A minibinder against an exonuclease domain-containing protein

The starting design is a 63-residue minibinder, with two helices joined by a loop, and it has no reliably defined seat on its target, an exonuclease domain-containing protein from Alphaproteobacteria. However plausible they look, all the structures and binding effects here are computed, not measured.

The target, possibly one domain of the full protein: MTGKNIVTLMALDFEASSLSVESWPIEIGISWIEGNQVQTWSSLIRPASVWNRADWSKQSEAVHGISMSDLETAPTVEDVAQQLMPKIEGFILVSDAPRLETNWLSRLLGAARWAPSAITVEDYDAVSFAHFDGLALDFLYEKLERMRVPHRAGADSARLASGWLKALQVREQQKSG

The starting binder: DFFDEADEEDAEFLKELLEELDENIFDEDLVDLSAYKSYGEFKDDVRPKRELYYLIRRWFRRR

Structure prediction before any mutation:
Amino acid sequence: MTGKNIVTLMALDFEASSLSVESWPIEIGISWIEGNQVQTWSSLIRPASVWNRADWSKQSEAVHGISMSDLETAPTVEDVAQQLMPKIEGFILVSDAPRLETNWLSRLLGAARWAPSAITVEDYDAVSFAHFDGLALDFLYEKLERMRVPHRAGADSARLASGWLKALQVREQQKSG
Amino acid sequence: DFFDEADEEDAEFLKELLEELDENIFDEDLVDLSAYKSYGEFKDDVRPKRELYYLIRRWFRRR
Repeated sequence: MTGKNIVTLMALDFEASSLSVESWPIEIGISWIEGNQVQTWSSLIRPASVWNRADWSKQSEAVHGISMSDLETAPTVEDVAQQLMPKIEGFILVSDAPRLETNWLSRLLGAARWAPSAITVEDYDAVSFAHFDGLALDFLYEKLERMRVPHRAGADSARLASGWLKALQVREQQKSG
Repeated sequence: DFFDEADEEDAEFLKELLEELDENIFDEDLVDLSAYKSYGEFKDDVRPKRELYYLIRRWFRRR
């Protein structure tokens, strides 16, 4: 399809124990576009034994609503990595906070003992400007402004992908008109 | 056309502003994360500023 971007983008979002240098990931979410719909996968993450569980912010918990007890029954880091890695194959991972979320991705995969890989997380705004312009880009950001940030990793990643979906829809509309 | 001339001056000013904001917003050495009590609070403060910055940058790219 001549008007379709063949580069496949995947939005990534985490929730974390805190913002400290010792913070660790508690929830991962990814979202991507299939056809005319946003698809989302997310998982809570059982804390790895090597992570500092005392590094826990009550203020973070008040925002995301995830308790330590919710995490005790969550999938292990190994289970999460086994689900995640096939899903990200062939995608460019993108985040609205790429430095922090690269760090949390590295902690997840390291704790799951996955072999090091050159996984890069690109900046959401830089990628959006590289792929869209004009009205499509305008409506991307207008879409984001209309959506609440629920502060849960799945939904937050879906919000980012919804911006891209809106831009694609606008671009298709301009080609029709 | 003085709109075109004013647009070029506005574009240069906005380019300088974009470079300053980009440097300050994205440099973890300049951002004091300890000022935020949660990741959500950090994103709620930073995200609207970044969205405005990129809307301005989009305006600049239309030139």

The first variant is p.Ala35Lys + p.Glu51Tyr, in the binder's loop and second helix respectively, where no starting contacts can be assigned. In the predictions, the pair appears to boost binding, and it becomes the current lead. Lys35 finds no consistent partner, while Tyr51 grazes target Tyr141. Losing a negative charge may suit this acidic surface, but neither substitution is tested alone.

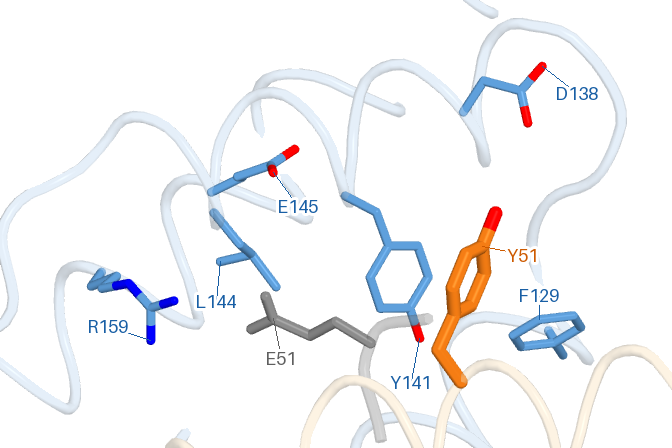
The site of p.Glu51Tyr, with the old side chain gray, the new one orange, and target residues including Tyr141 and Glu145 blue. Dashes in these pictures mark polar contacts in a single prediction; the text goes by what most predictions agree on, which may be fewer bonds.

Next is p.Glu28Gln + p.Lys43Val + p.Tyr51Leu. Loop residue Glu28 rests against target Arg99; in the second helix, Lys43 forms salt bridges with target Asp13 and Asp96, and Tyr51 brushes target Tyr141. Should these substitutions be made, recognition is expected to deteriorate sharply. The binder loses its defined position, plausibly in part because valine cannot pair with the aspartates.

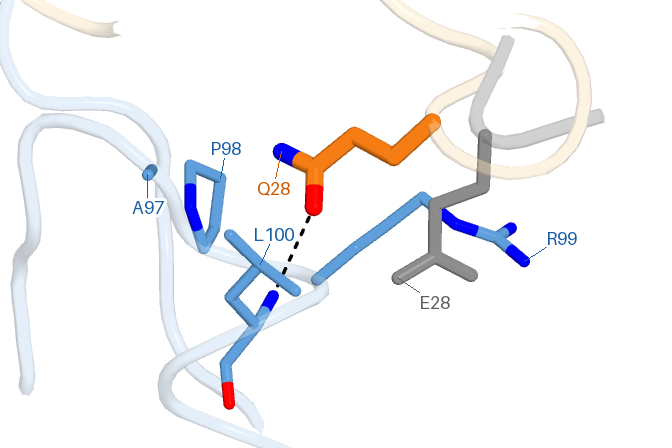
The p.Glu28Gln substitution beside target Pro98, Arg99 and Leu100.

In p.Asp27Ser + p.Tyr39Lys + p.Trp59Phe, Asp27 only skims target Arg99 and Trp59 has no regular partner. Tyr39, in the second helix, nestles among target Leu19, Ala97, Leu100, Glu101 and Trp104, hydrogen bonding to that glutamate. Predicted affinity is diminished versus the current lead. Placement becomes uncertain, and lysine is probably a poor replacement for a ring in this largely hydrophobic pocket.

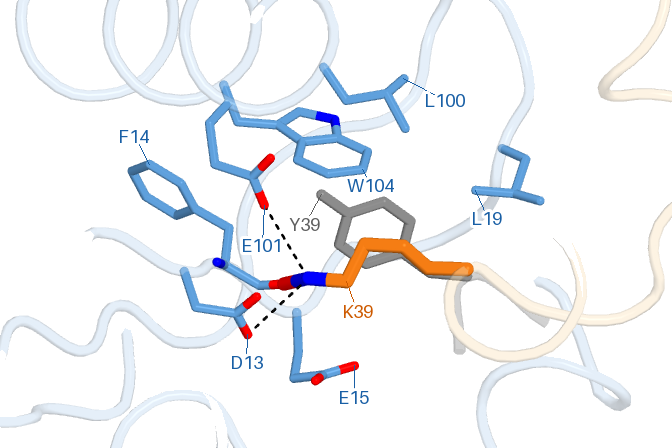
The p.Tyr39Lys substitution with target Leu19, Leu100, Glu101 and Trp104.

The variant p.Tyr36His + p.Tyr39Val + p.Arg47Phe alters the same tyrosine, along with Tyr36, which grazes target Leu19, and Arg47, which lies near the like-charged target Arg159. As modelled, it appears to compromise binding, and no clear docking emerges. Any relief of repulsion may be outweighed by valine underfilling the pocket.

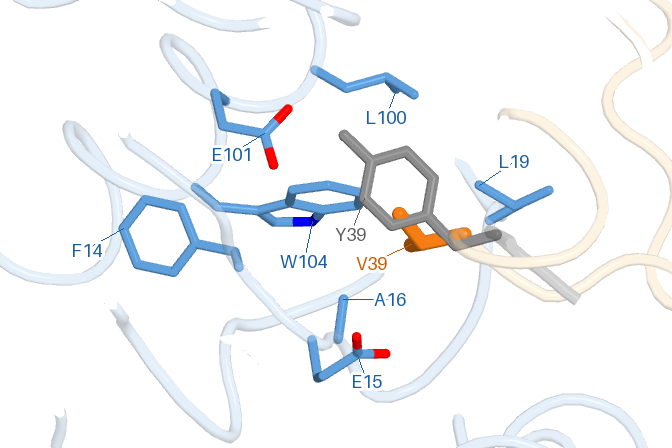
The p.Tyr39Val substitution near target Leu19, Glu101 and Trp104.

With p.Tyr39Gln + p.Arg58His, the pocket tyrosine changes alongside Arg58, which has no lasting contact at this stage. If both are replaced, recognition is predicted to deteriorate. The binding mode is unresolved; glutamine can hydrogen bond, but presumably cannot supply the ring's broad packing surface.

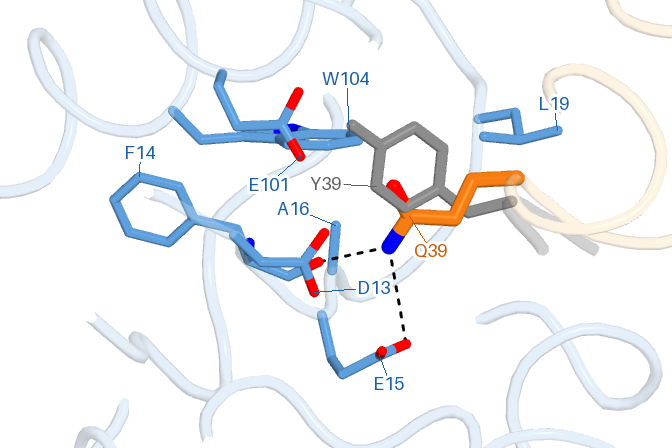
The p.Tyr39Gln substitution with target Phe14, Glu101 and Trp104.

In p.Tyr39Asn + p.Asp44Trp + p.Leu55Tyr, the pocket residue is joined by two second-helix positions that currently make no persistent contact. Computed affinity falls far below that of the current lead, with no dependable placement. Asparagine is likely too short and polar for the pocket, though the added bulk elsewhere could also interfere.

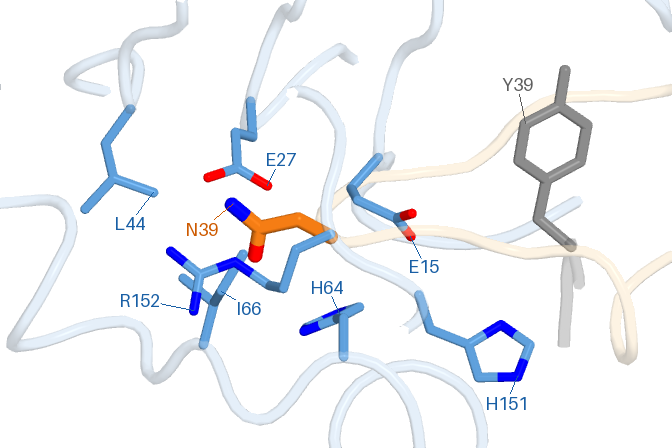
The p.Tyr39Asn variant overlaid on the earlier pose, with target Glu15, His64 and His151.

The pair p.Glu9Asp + p.Asp22Glu changes the lengths of two acidic side chains in the first helix, neither engaged with the target. By prediction it appears to boost binding, and it is carried forward. Both positions remain unengaged, but binder Tyr54 now lies against target Leu137, suggesting an indirect effect.

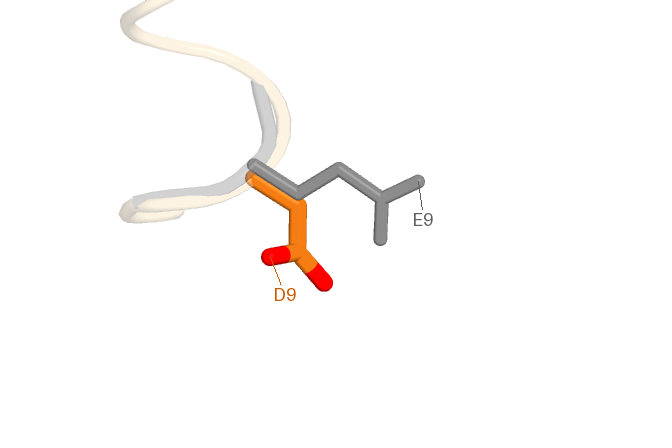
The p.Glu9Asp site, with the old binder overlaid on the new pose and no target residue nearby.

The variant p.Ser38Ile + p.Tyr39Phe + p.Gly40Val rebuilds the start of the second helix. Flanking the pocket tyrosine, Ser38 meets target Gln59 and Ser60, while Gly40 brushes target Val63 and His151. With these replacements, modelled recognition deteriorates greatly, and the binder has no settled orientation. Phenylalanine lacks the hydrogen-bonding hydroxyl, and its branched neighbours may crowd the approach.

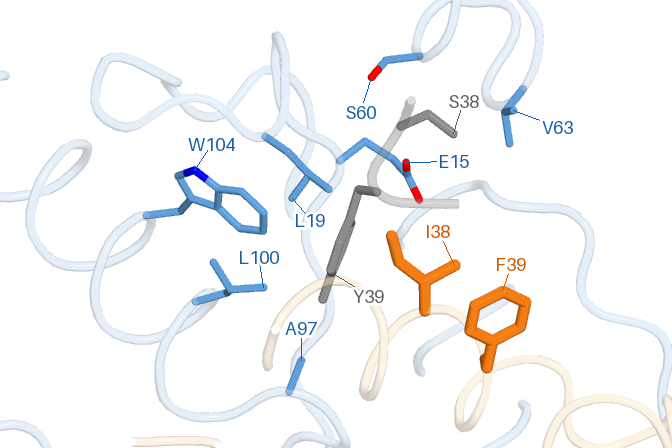
The p.Ser38Ile + p.Tyr39Phe substitutions overlaid on the earlier pose, with target Ser60, Leu100 and Trp104.

In p.Tyr39Phe + p.Lys43Arg, the residues replaced are those bonded to target Glu101 and to target Asp13 and Asp96. Expected affinity is diminished relative to the current lead, and the docking becomes doubtful. Keeping a ring and a positive charge seems insufficient: the hydroxyl, lysine's compact charged tip, or both may matter.

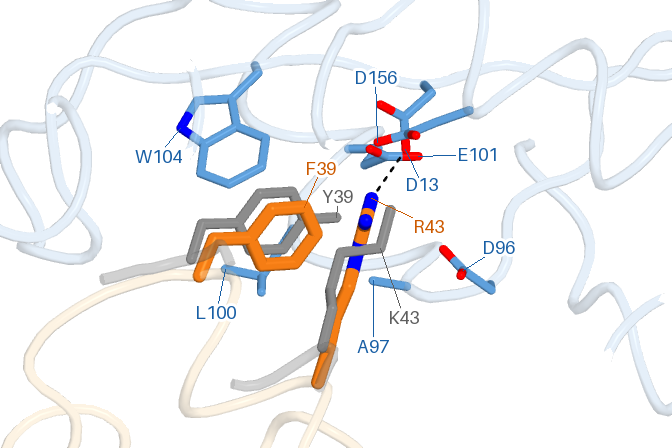
The p.Tyr39Phe + p.Lys43Arg substitutions with target Asp13, Asp96 and Glu101.

Then p.Lys43Asn + p.Arg62Lys changes that same lysine and Arg62, which pairs with target Asp138 from the helix's far end. In the model this appears to compromise binding severely, leaving no trustworthy arrangement. Position 62 keeps its charge, so the short, neutral Asn43 is the likelier cause.

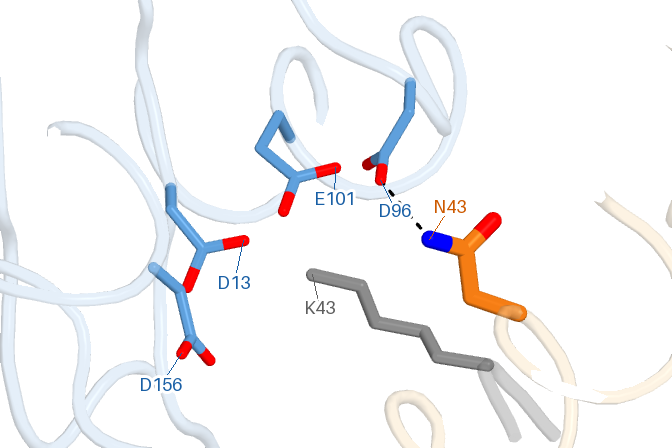
The p.Lys43Asn substitution near target Asp13, Asp96 and Asp156.

The variant p.Glu5Asn + p.Leu18Ala + p.Asn24Asp affects the binder's N-terminal loop and first helix, at positions without sustained target contacts. Once these are made, predicted recognition improves greatly, giving a new current lead. The replacements have no regular partners either, so direct contacts do not explain the gain.

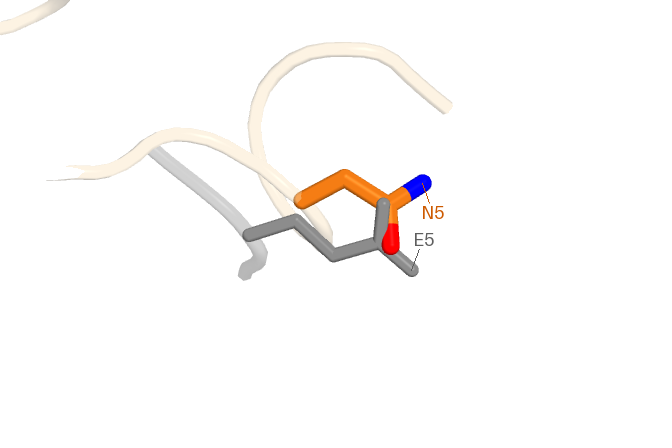
The p.Glu5Asn site, with no target residue close enough to draw.

In p.Glu28His + p.Leu33Ser + p.Tyr54Val, Glu28 by now hydrogen bonds to the backbone of target Arg99, and loop residue Leu33 leans on target Leu100. Tyr54 lies among target Phe129, Leu137, Asp138 and Tyr141, hydrogen bonding to the aspartate. Modelled affinity is greatly diminished. His28 disengages, Ser33 meets target Leu19 instead, and Val54 keeps only target Tyr141. Binder Tyr51 gains target Glu142, but binder Phe42 loses target Leu100, and binder Arg50 loses its packing against target Asp96 and its salt bridge to target Asp123. The smaller side chains may loosen the whole fit.

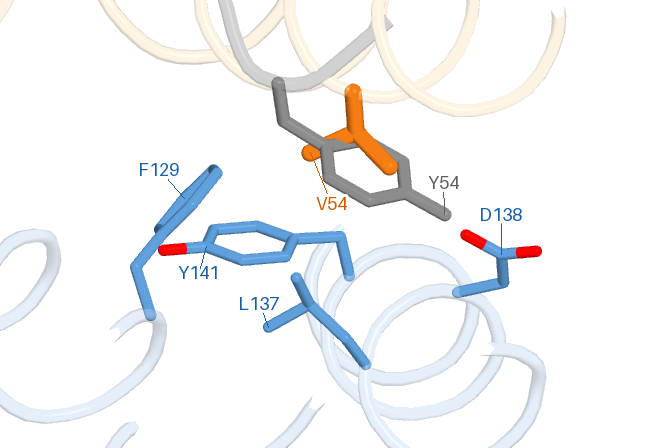
The p.Tyr54Val substitution with target Phe129, Leu137, Asp138 and Tyr141.

Next, p.Phe42Gln + p.Arg50Asp + p.Arg62Pro spans the second helix. Phe42 touches target Leu100 and Arg62 pairs with target Asp138, while Arg50 bridges target Asp123 and Asp125 and hydrogen bonds to the backbone of target Asp96. Computationally, the combination appears to compromise binding badly, and no firm placement survives. Aspartate facing aspartates should be repulsive, although lost hydrophobic packing and a helix-disrupting proline could contribute.

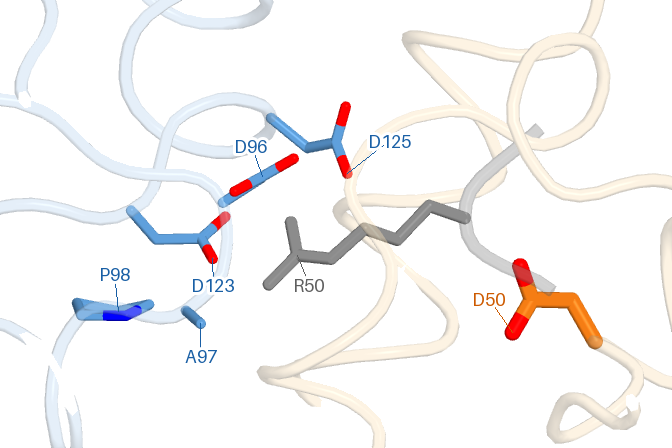
The p.Arg50Asp variant overlaid on the earlier pose, with target Asp96, Asp123 and Asp125.

In p.Ile25Tyr + p.Arg50His + p.Tyr54Phe, first-helix Ile25 skims the target aspartates that Arg50 bridges, and Tyr54 bonds to target Asp138. Should all three change, recognition is expected to deteriorate steeply. The complex becomes ill defined, perhaps because histidine is shorter and mostly neutral, and phenylalanine cannot make tyrosine's hydrogen bond.

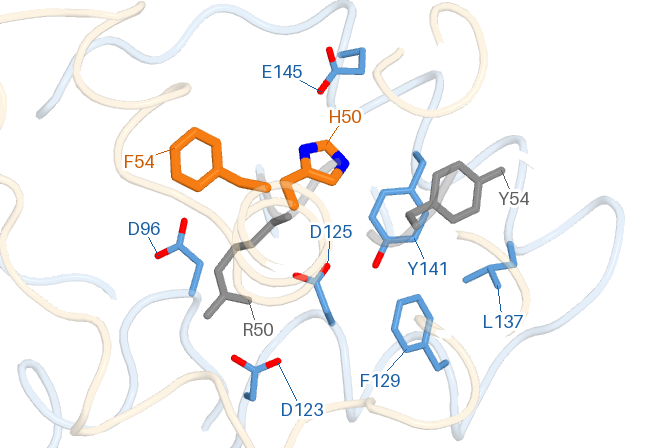
The p.Arg50His + p.Tyr54Phe substitutions overlaid on the earlier pose, with target Asp123, Asp125 and Phe129.

The variant p.Phe26His + p.Tyr39Phe + p.Asp44Leu involves the pocket tyrosine, Phe26, which rests on target Asp123, and Asp44, now hydrogen bonded to target His151. Predicted affinity drops far below the current lead's. His26 hydrogen bonds to target Asp123, Phe39 fills the pocket without bonding to target Glu101, and Leu44 merely grazes target Val149 and His151. Binder Lys43 trades target Asp96 for Asp156, and binder Arg61 loses its salt bridge to target Asp138. New loop contacts with target Ser60 and Val63 apparently cannot offset these polar losses.

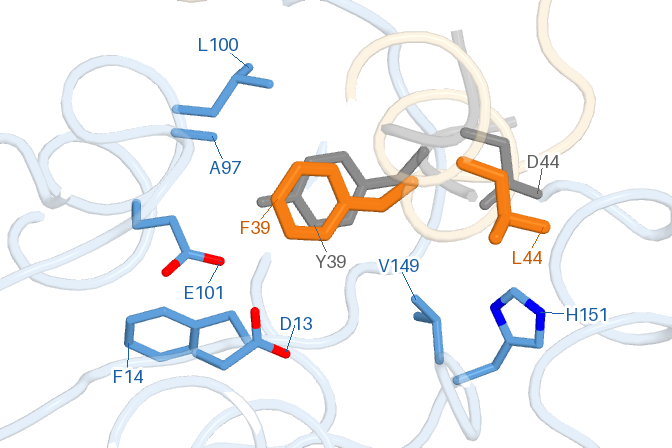
The p.Tyr39Phe + p.Asp44Leu substitutions with target Glu101, Val149 and His151.

With p.Lys37Tyr + p.Arg61Thr + p.Arg62Asn, the residues replaced are a loop lysine lying against target Gln59 and two arginines paired with target Asp138. In the predictions this appears to compromise binding heavily. Tyr37 keeps the lysine's partner, but Thr61 and Asn62 disengage. Packing shifts elsewhere too, with binder Ser38 leaving target Gln59 and Ser60 for Val63. The missing salt bridges are the most plausible explanation.

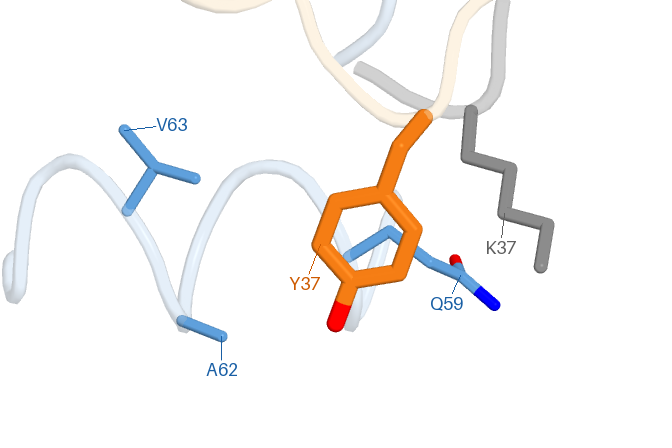
The p.Lys37Tyr substitution beside target Gln59, Ala62 and Val63.

In p.Asp7Thr + p.Glu12Pro + p.Val31Ile, two loop residues and first-helix Glu12 change, none in regular contact with the target. With these in place, computed recognition improves, and the variant is kept. The new residues also stay off the interface, so contacts offer no explanation, though shedding two negative charges might help near an acidic target.

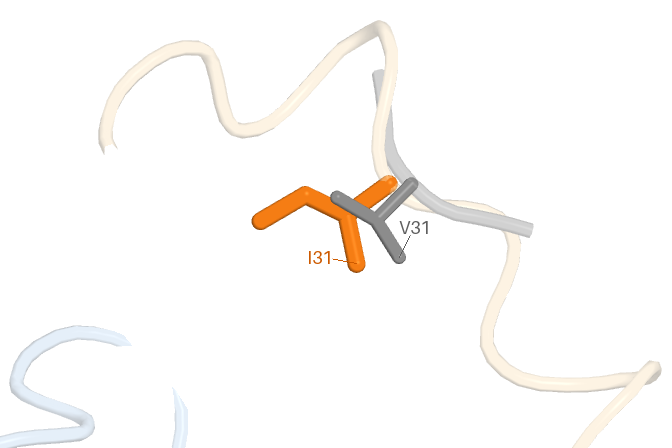
The p.Val31Ile site, with no target residue within drawing range.

The variant p.Lys37Thr + p.Tyr39Lys + p.Arg61Tyr replaces the lysine at target Gln59, the pocket tyrosine, and an arginine that touches target Gly134 and pairs with target Asp138. Predicted affinity is greatly diminished versus the current lead. The binder cannot be placed with assurance, which fits losing both the pocket ring and a salt bridge.

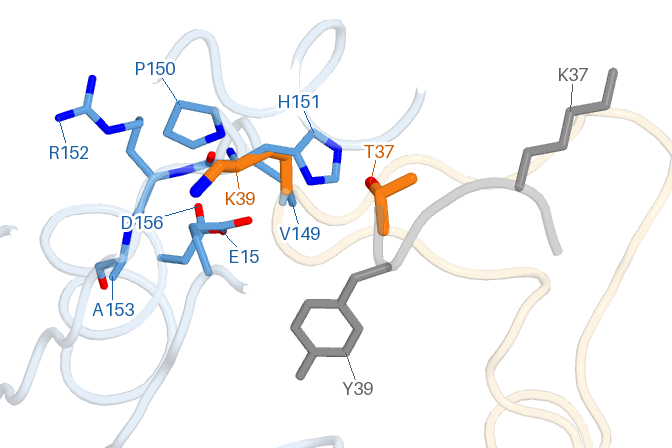
The p.Lys37Thr + p.Tyr39Lys substitutions overlaid on the earlier pose, with target Glu15, His151 and Arg152.

The best design therefore carries p.Glu5Asn + p.Asp7Thr + p.Glu9Asp + p.Glu12Pro + p.Leu18Ala + p.Asp22Glu + p.Asn24Asp + p.Val31Ile + p.Ala35Lys + p.Glu51Tyr. It is predicted to bind far better than the start, through a well-defined interface.

Its sequence: DFFDNATEDDAPFLKELAEELEEDIFDEDLIDLSKYKSYGEFKDDVRPKRYLYYLIRRWFRRR

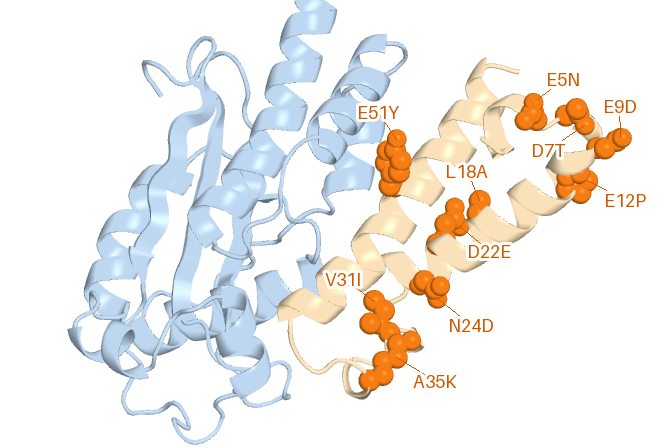
The final complex, with the target pale blue, the binder pale orange, and side chains that differ from the start as orange spheres.

Against this target, the predictions favor a helix that offers aromatic rings to two largely hydrophobic patches and positive charges to the surrounding aspartates. Binder Tyr39 fills the pocket lined by target Leu19, Leu100 and Trp104 and bonds to target Glu101, supported by binder Leu33 and Phe42. Binder Tyr54 covers target Phe129, Leu137 and Tyr141 and bonds to target Asp138, flanked by binder Tyr51 and Tyr53. Long basic side chains supply the salt bridges: Lys43 to target Asp13 and Asp96, Arg50 to target Asp123 and Asp125, and Arg61 and Arg62 to target Asp138.

The predictions disfavor variants that shrink binder Tyr39 or Tyr54, remove their hydroxyls, or neutralize or reverse those charges, though substitutions always come in groups and individual blame is an inference. They favor preserving this face, with room for change mainly at first-helix and loop positions that do not touch the target.